# Pairing a minibinder with a strand of a Vagococcus resolvase-domain protein

How do you hold on to a strand whose greasy side chains lie among charged ones? A partner has to satisfy backbone hydrogen bonds, cover hydrocarbon and accommodate the charges, all at once. That is the problem posed by our target, a resolvase HTH domain-containing protein from Vagococcus.

Here is the target: MLIGFVRDNTKETALTKVCDVVIEHDEHRSIVDDLVSFVEKYHEHQLILPSNYELKIQLVQLLPVLEKAHDYQIIINFSDKQLFPLMSAEEHFTYLLRLARQEKSVMSHRSKDAITELKEQGKPIGRPTITEDLMQRIKVLYHERGHSIRDVSAICEVSVGTVHKYATGTSSAS

And here is our 65-residue starting minibinder: SRLSAEDEQRVIAQAQAIARFLRRLGAKRMTPTINVADWIATVDIDGEDDDGSTIRIRFIPKFPN

Computed backbone of the complex, before any changes:
Amino acid sequence: MLIGFVRDNTKETALTKVCDVVIEHDEHRSIVDDLVSFVEKYHEHQLILPSNYELKIQLVQLLPVLEKAHDYQIIINFSDKQLFPLMSAEEHFTYLLRLARQEKSVMSHRSKDAITELKEQGKPIGRPTITEDLMQRIKVLYHERGHSIRDVSAICEVSVGTVHKYATGTSSAS
Amino acid sequence: SRLSAEDEQRVIAQAQAIARFLRRLGAKRMTPTINVADWIATVDIDGEDDDGSTIRIRFIPKFPN
């Protein structure tokens, strides 16, 4: 089957016409976590995504999604190749994966350099104390900005467990 | 319904096929909704994924010729 993904199906009809089915984003998860789950679940089918512009995320945020597809040895088709309309689906996917990997590497080096400078100045490096401002920032990055749990953990410098607790709300179970 | 009885049966059969597909992937408690407006039918299926999350899908039924 040809399986698509949309952020909000009330606005999109073009992808629904092309695909056999279209999966709507589950708002209880970040867009990136939901897209990783989408790839894991439907990887045996042909997958189509809207552009990162339509998903309202940066290309580097798609990296976990692109890496998941790459691990399954599949490509993801994009309904809008933006500046590259003549690329094949395979060429376009490979290009996006390489760009996202490069941007992630640049971001990682910047973070390491900042930590090294703080250590050289004798400033403390450690887990921040949970505050109302930090909890709000976790929720914004996860729900509004659509970052994965791991990316919010890296950005806020807290454990993935802390991110999960405050991003999804603390419940005893169910 | 604005659909012929034959076309309605095709929509139901396609919705059942998609539901069976989703069930094989662990979905449950699926509720199909058939919407017909201006000679266009769309089907929404709302359900629960195997991890308890919401699954919502849409498709356009196909008719021969």

Every structure and outcome we discuss is a computational prediction, with nothing measured. At the start, the binder's third strand pairs with target Val22 and Glu24, while its first helix lies over the neighbouring surface. Each trial makes substitutions in the binder and is compared with the parent, the best design so far.

## The paired strand and the helix beside it

Trial 1 changes Ile57 to Asp and Phe59 to Met. Both original residues rest on target Val21, and Ile57 also reaches Ile23. This variant is predicted to bind far less tightly than the parent, with no reliable pose. Burying a carboxylate against hydrocarbon is probably costly, though we cannot separate the two substitutions.

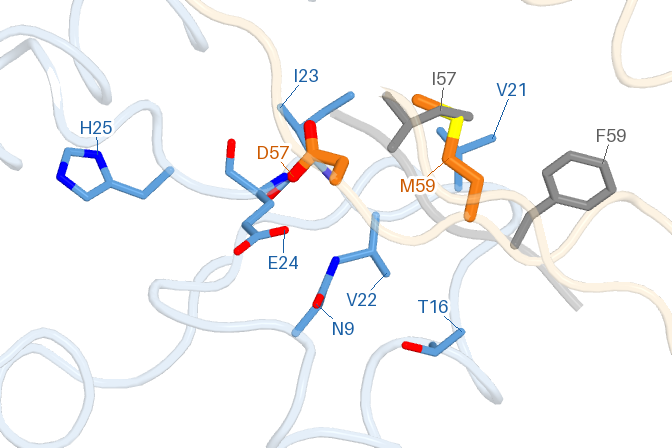
Ile57 to Asp and Phe59 to Met, overlaid on the parent's pose near target Val21 and Ile23, with old side chains gray, new ones orange and target residues blue. Here and below, any dashes link polar atoms that lie close in one sampled model; the discussion ignores those that don't recur across predictions.

Trial 2 takes Phe21 to Ala and Phe59 to Tyr. Phe21 nestles among target Met1, Ile3, Tyr42 and His45, while Phe59 covers target Val21. The modelled association weakens greatly, and no convincing complex emerges. Alanine would leave a gap, and tyrosine adds a hydroxyl to a greasy contact; either could be responsible.

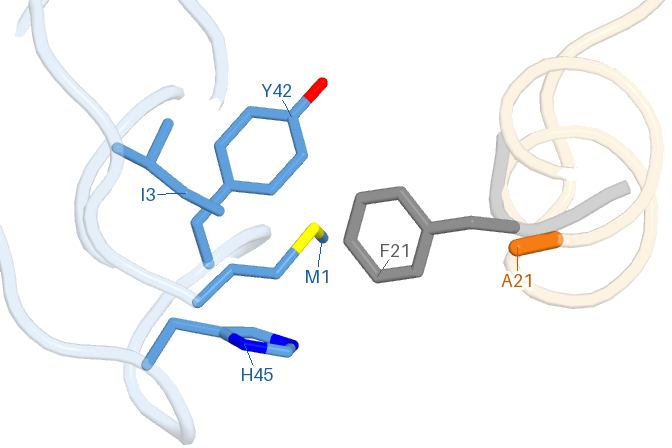
Phe21 to Ala, overlaid on the parent's pose, with target Met1, Ile3, Tyr42 and His45.

Trial 3 brings Leu25 to Lys and Ile60 to Leu. Leu25 touches target Tyr42, and Ile60 touches target Thr16 and Lys17. Predicted engagement improves, and this becomes the parent. Lys25 keeps the tyrosine contact while adding a salt bridge to target Glu44 and a hydrogen bond to the backbone of target Lys41. Leu60 keeps the same partners, and binder Asp49 stops packing against target Lys41. Lysine seems to fit because it offers a greasy stem with a charged tip.

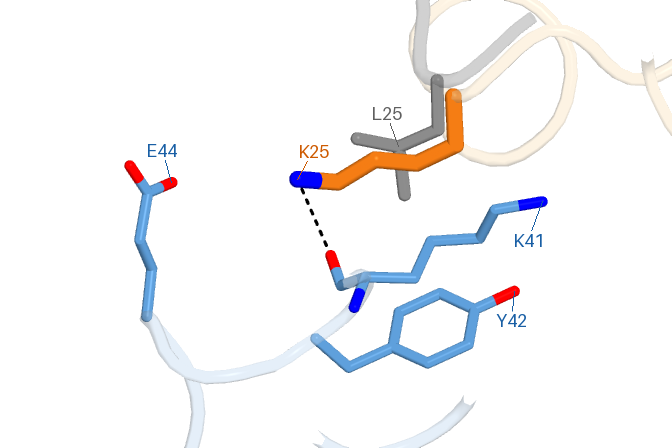
Leu25 to Lys, with target Lys41, Tyr42 and Glu44.

Trial 4 changes that Lys25, with its links to target Lys41, Tyr42 and Glu44, to Arg. The variant is predicted to be the weaker binder. Arginine keeps the packing and salt bridge, but hydrogen-bonds to target His45 in place of the Lys41 backbone; binder Asp49 regains its packing. The shape of the charged tip apparently matters.

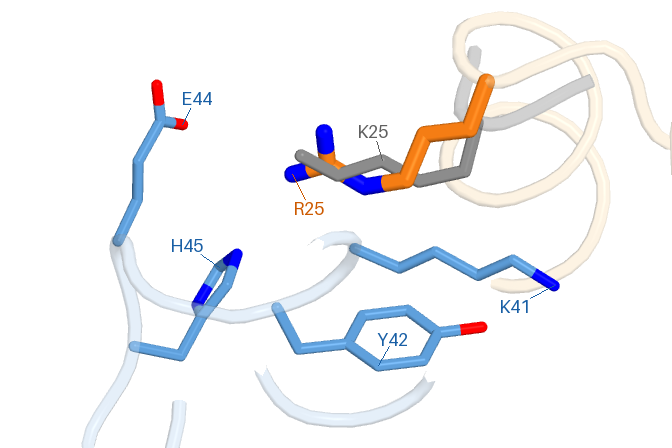
Lys25 to Arg, with target Lys41, Tyr42, Glu44 and His45.

## The loops and the helix face

Trial 5 combines Asp50 to Trp with Leu60 to Arg. Asp50 forms a salt bridge with target Lys41, and Leu60 lies against target Thr16 and Lys17. In the model, the pair severely impairs binding and leaves no dependable pose. It removes a favourable charge pair and puts a positive charge beside a lysine, and both may hurt.

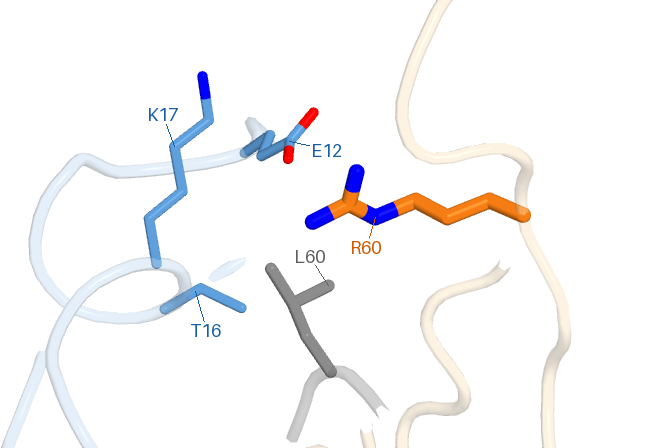
Leu60 to Arg, overlaid on the parent's pose, with target Thr16 and Lys17.

Trial 6 makes Ile18 to Val, at a contact with target Val21, and Phe21 to Leu, in the pocket around target Tyr42. The variant is expected to bind much less tightly, and its placement is uncertain. Both replacements are hydrophobic but smaller, so greasiness alone seems insufficient.

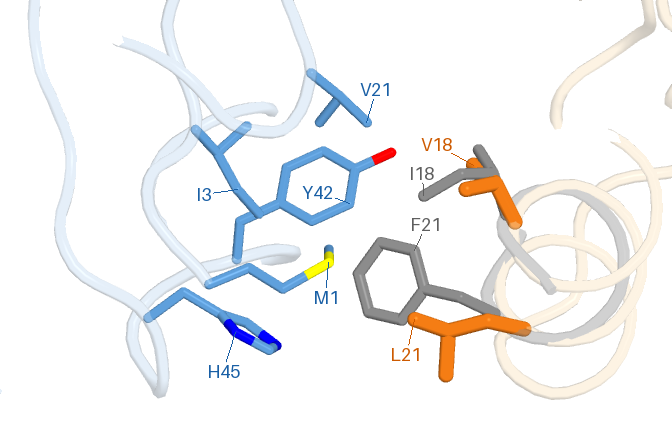
Phe21 to Leu and Ile18 to Val, overlaid on the parent's pose, with target Met1, Ile3, Val21, Tyr42 and His45.

Trial 7 pairs Ile18 to Val with Leu60 to Asp, altering the contacts with target Val21 and with Thr16 and Lys17. The computed association is far weaker, without a trustworthy pose. Aspartate might pair with the lysine, but it gives up leucine's packing surface. The valine could also be to blame.

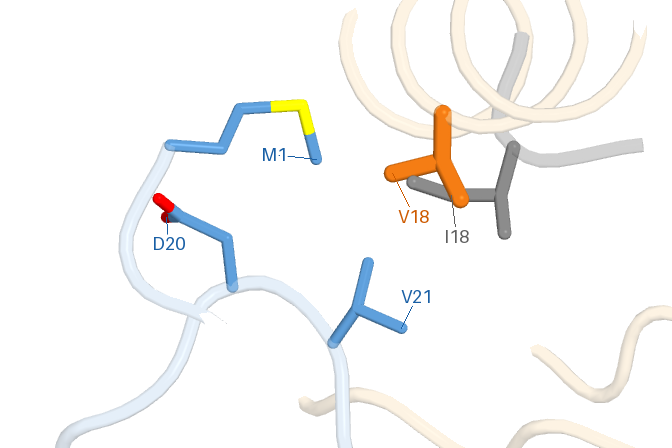
Ile18 to Val, with target Met1, Asp20 and Val21.

## Along the third strand and beyond

Trial 8 is Arg56 to Leu alone. Arg56 holds target Glu24 through both backbone hydrogen bonding and a salt bridge. Predicted engagement drops sharply, and no clear pose remains. Leucine can make the same backbone bonds, so the loss probably comes from putting hydrocarbon where a long, positive side chain meets an acid.

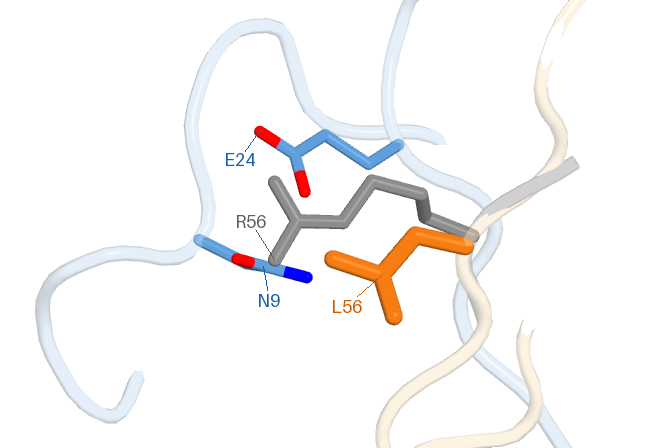
Arg56 to Leu, overlaid on the parent's pose, with target Asn9 and Glu24.

Trial 9 changes Thr54 to Pro and Pro64 to Val. Thr54 makes a backbone hydrogen bond to target Asp26, and Pro64 has no lasting contact. The variant is predicted to be about as good a binder, so we keep the parent. Pro54 packs against Asp26, perhaps offsetting the lost bond, while Val64 finds no steady partner.

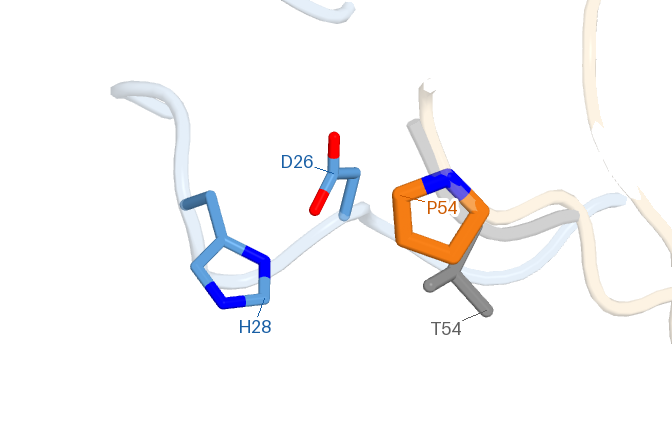
Thr54 to Pro, with target Asp26 and His28.

Trial 10 takes Phe59, which covers target Val21, to Arg. This appears in the model to impair binding badly, leaving no credible complex. A charged group is probably a poor cover for valine.

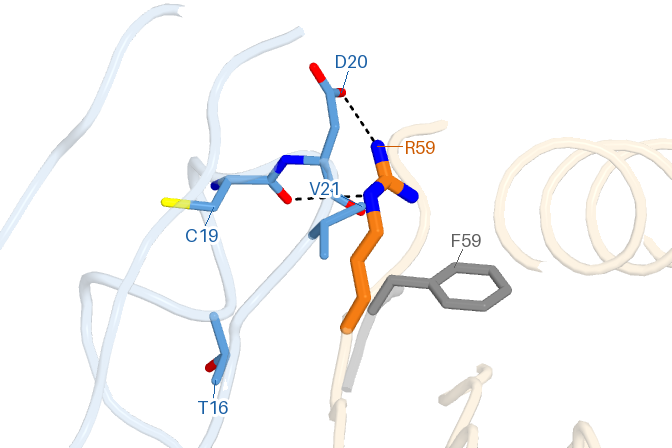
Phe59 to Arg, with target Thr16, Asp20 and Val21.

Trial 11 returns Leu60, beside target Thr16 and Lys17, to Ile. The variant is predicted to bind about as tightly, and the parent stays. Both isomers touch the same residues, which tells us that the gain in trial 3 most likely comes from Lys25.

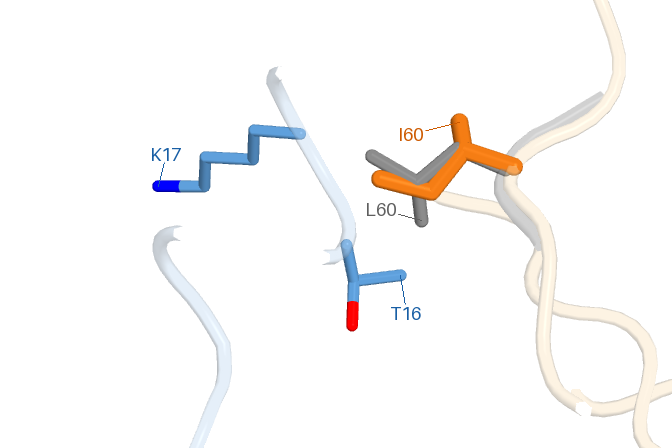
Leu60 to Ile, with target Thr16 and Lys17.

Trial 12 changes Phe59, our contact with target Val21, to Pro. The modelled association weakens drastically, with no settled pose. Proline removes the aromatic ring and may also distort the strand.

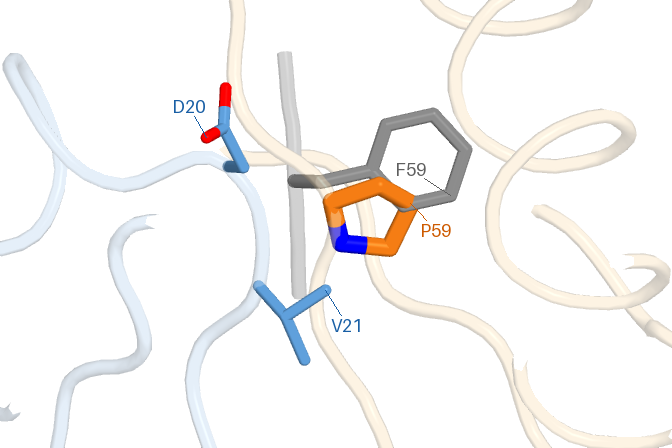
Phe59 to Pro, with target Asp20 and Val21.

## Around target Val21 and Ile23

Trial 13 makes Ile18 to Lys and Asp50 to Gly. The original residues pack on target Val21 and pair with target Lys41, respectively. Computed engagement is greatly reduced, and the binder has no reliable placement. Charge beside the valine, the lost salt bridge or a floppier loop could each contribute.

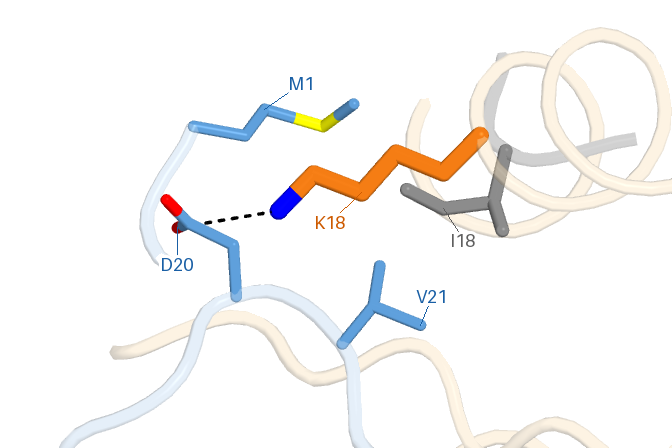
Ile18 to Lys, with target Met1, Asp20 and Val21.

Trial 14 enlarges Ile57 to Phe, where the strand meets target Val21 and Ile23. The variant is predicted to be the weaker binder. The ring reaches both residues, but binder Ile18 loses target Val21, and binder Lys25 and Thr54 lose their hydrogen bonds to target Lys41 and Asp26. Extra bulk may be wedging the partners apart.

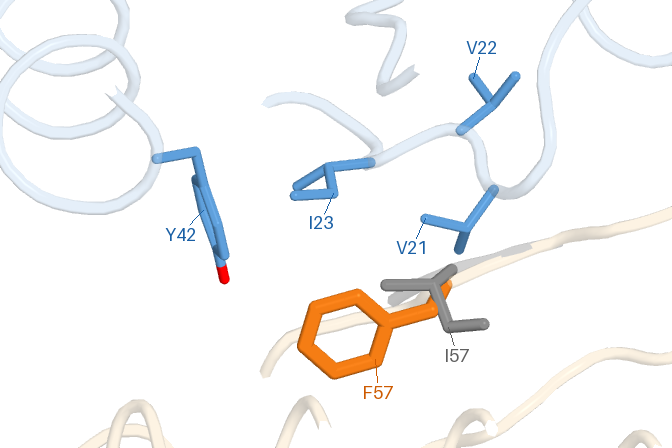
Ile57 to Phe, with target Val21, Ile23 and Tyr42.

Trial 15 combines Ile18 to Gln, next to target Val21, with Lys62 to Arg, at a salt bridge to target Asp20. In the prediction, binding is heavily impaired and no firm pose appears. Arginine preserves the charge, so the polar glutamine is the likelier cause, though it is not tested alone.

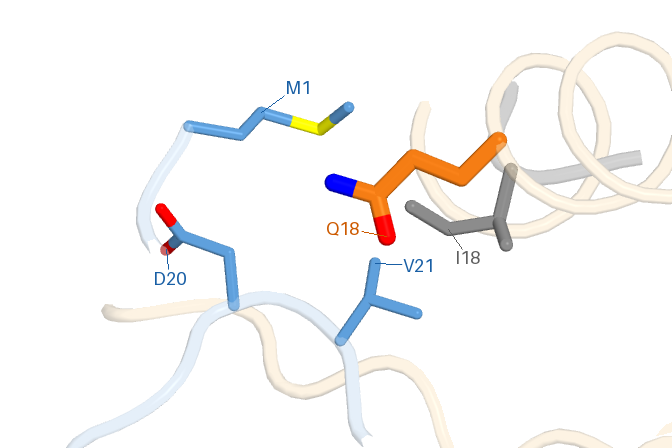
Ile18 to Gln, with target Met1, Asp20 and Val21.

Trial 16 trims Ile57 to Val, again over target Val21 and Ile23. This variant is predicted to bind more tightly and becomes the parent. The contacts are unchanged, so they do not explain the gain. Given the result with phenylalanine, a compact, strand-favouring hydrophobic residue may simply fit best.

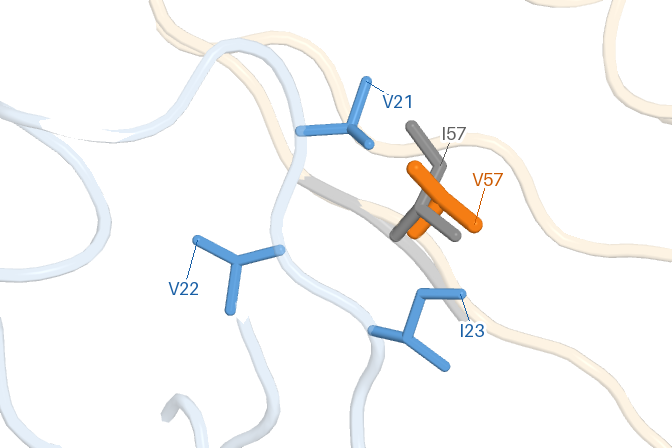
Ile57 to Val, with target Val21, Val22 and Ile23.

Trial 17 changes Ile18 to Val and Phe21 to His. Ile18 touches target Val21, and Phe21 sits among target Met1, Ile3, Tyr42 and His45. The modelled association weakens, and the binder adopts a different pose. Val18 still meets target Val21, but His21 only grazes target Met1 and His45. A smaller, more polar ring seems to fill the pocket poorly, although the valine may share the blame.

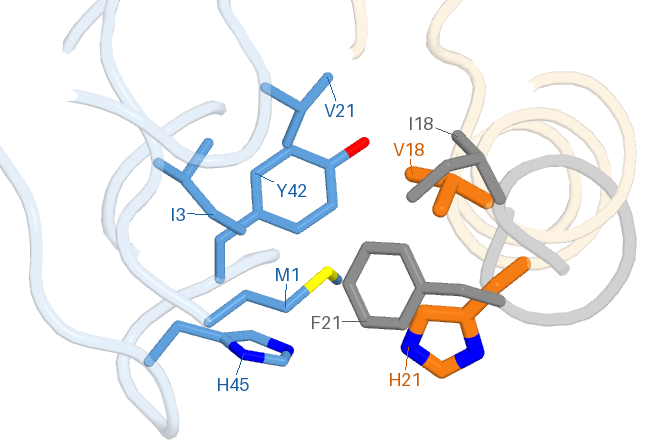
Phe21 to His and Ile18 to Val, with target Met1, Ile3, Val21, Tyr42 and His45.

Trial 18 brings Leu22 to Phe and Phe63 to Leu. Leu22 just brushes target Tyr42, and Phe63 has no steady partner. Predicted engagement improves, and we carry both forward. Phe22 spans target Val21, Ile23 and Tyr42, while Leu63 makes no lasting contact. Binder Ile18 leaves target Val21, and Asp49 replaces Lys25 in packing against target Lys41. Fuller hydrophobic coverage by Phe22 is the plausible explanation, though neither substitution is isolated.

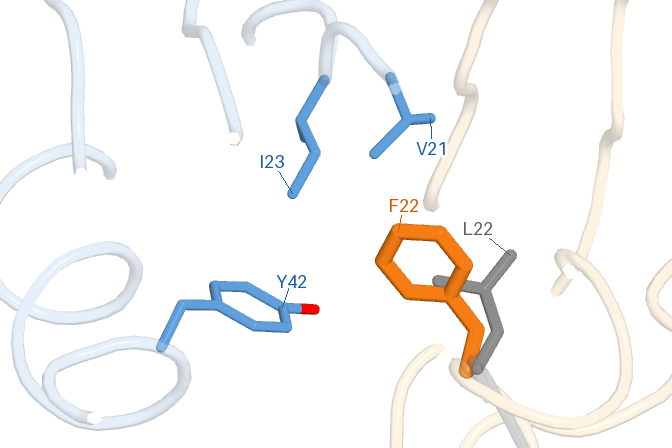
Leu22 to Phe, with target Val21, Ile23 and Tyr42.

## The assembled interface

The best design overall comes from trial 18 and carries Phe22, Lys25, Val57, Leu60 and Leu63. It has a confidently modelled interface and is predicted to bind far better than the start.

Here is its sequence: SRLSAEDEQRVIAQAQAIARFFRRKGAKRMTPTINVADWIATVDIDGEDDDGSTIRVRFLPKLPN

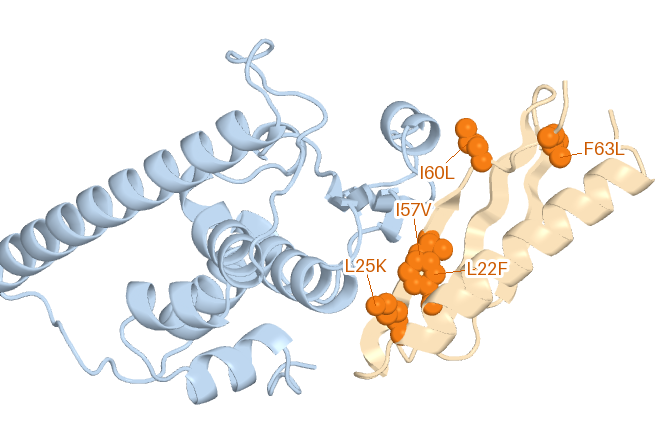
The final complex, with the target pale blue, the binder pale orange and side chains that differ from the start as orange spheres.

## What this target wants

The predictions favour a paired strand backed by a hydrophobic helix face. Binder Arg56 and Arg58 make the backbone bonds to target Glu24 and Val22. Keep arginine at 56, even though its salt bridge is absent from the final model. Over target Val21 and Ile23, the models prefer a compact valine at binder position 57, with phenylalanines at 22 and 59. Binder Phe21 fills the pocket around target Tyr42, and either leucine or isoleucine serves at 60.

At the rim, the predictions favour binder Lys25 over arginine, reaching target Glu44 and the Lys41 backbone. The final model also keeps binder Asp49 and Asp50 with target Lys41, Asp51 with target Arg29, and Lys62 with target Asp20.

They argue against bulk at binder position 57 and charge or proline at 59. With less certainty, since these changes come in pairs, they also discourage shrinking Phe21, replacing Ile18 or Asp50, and putting charge at 57 or 60.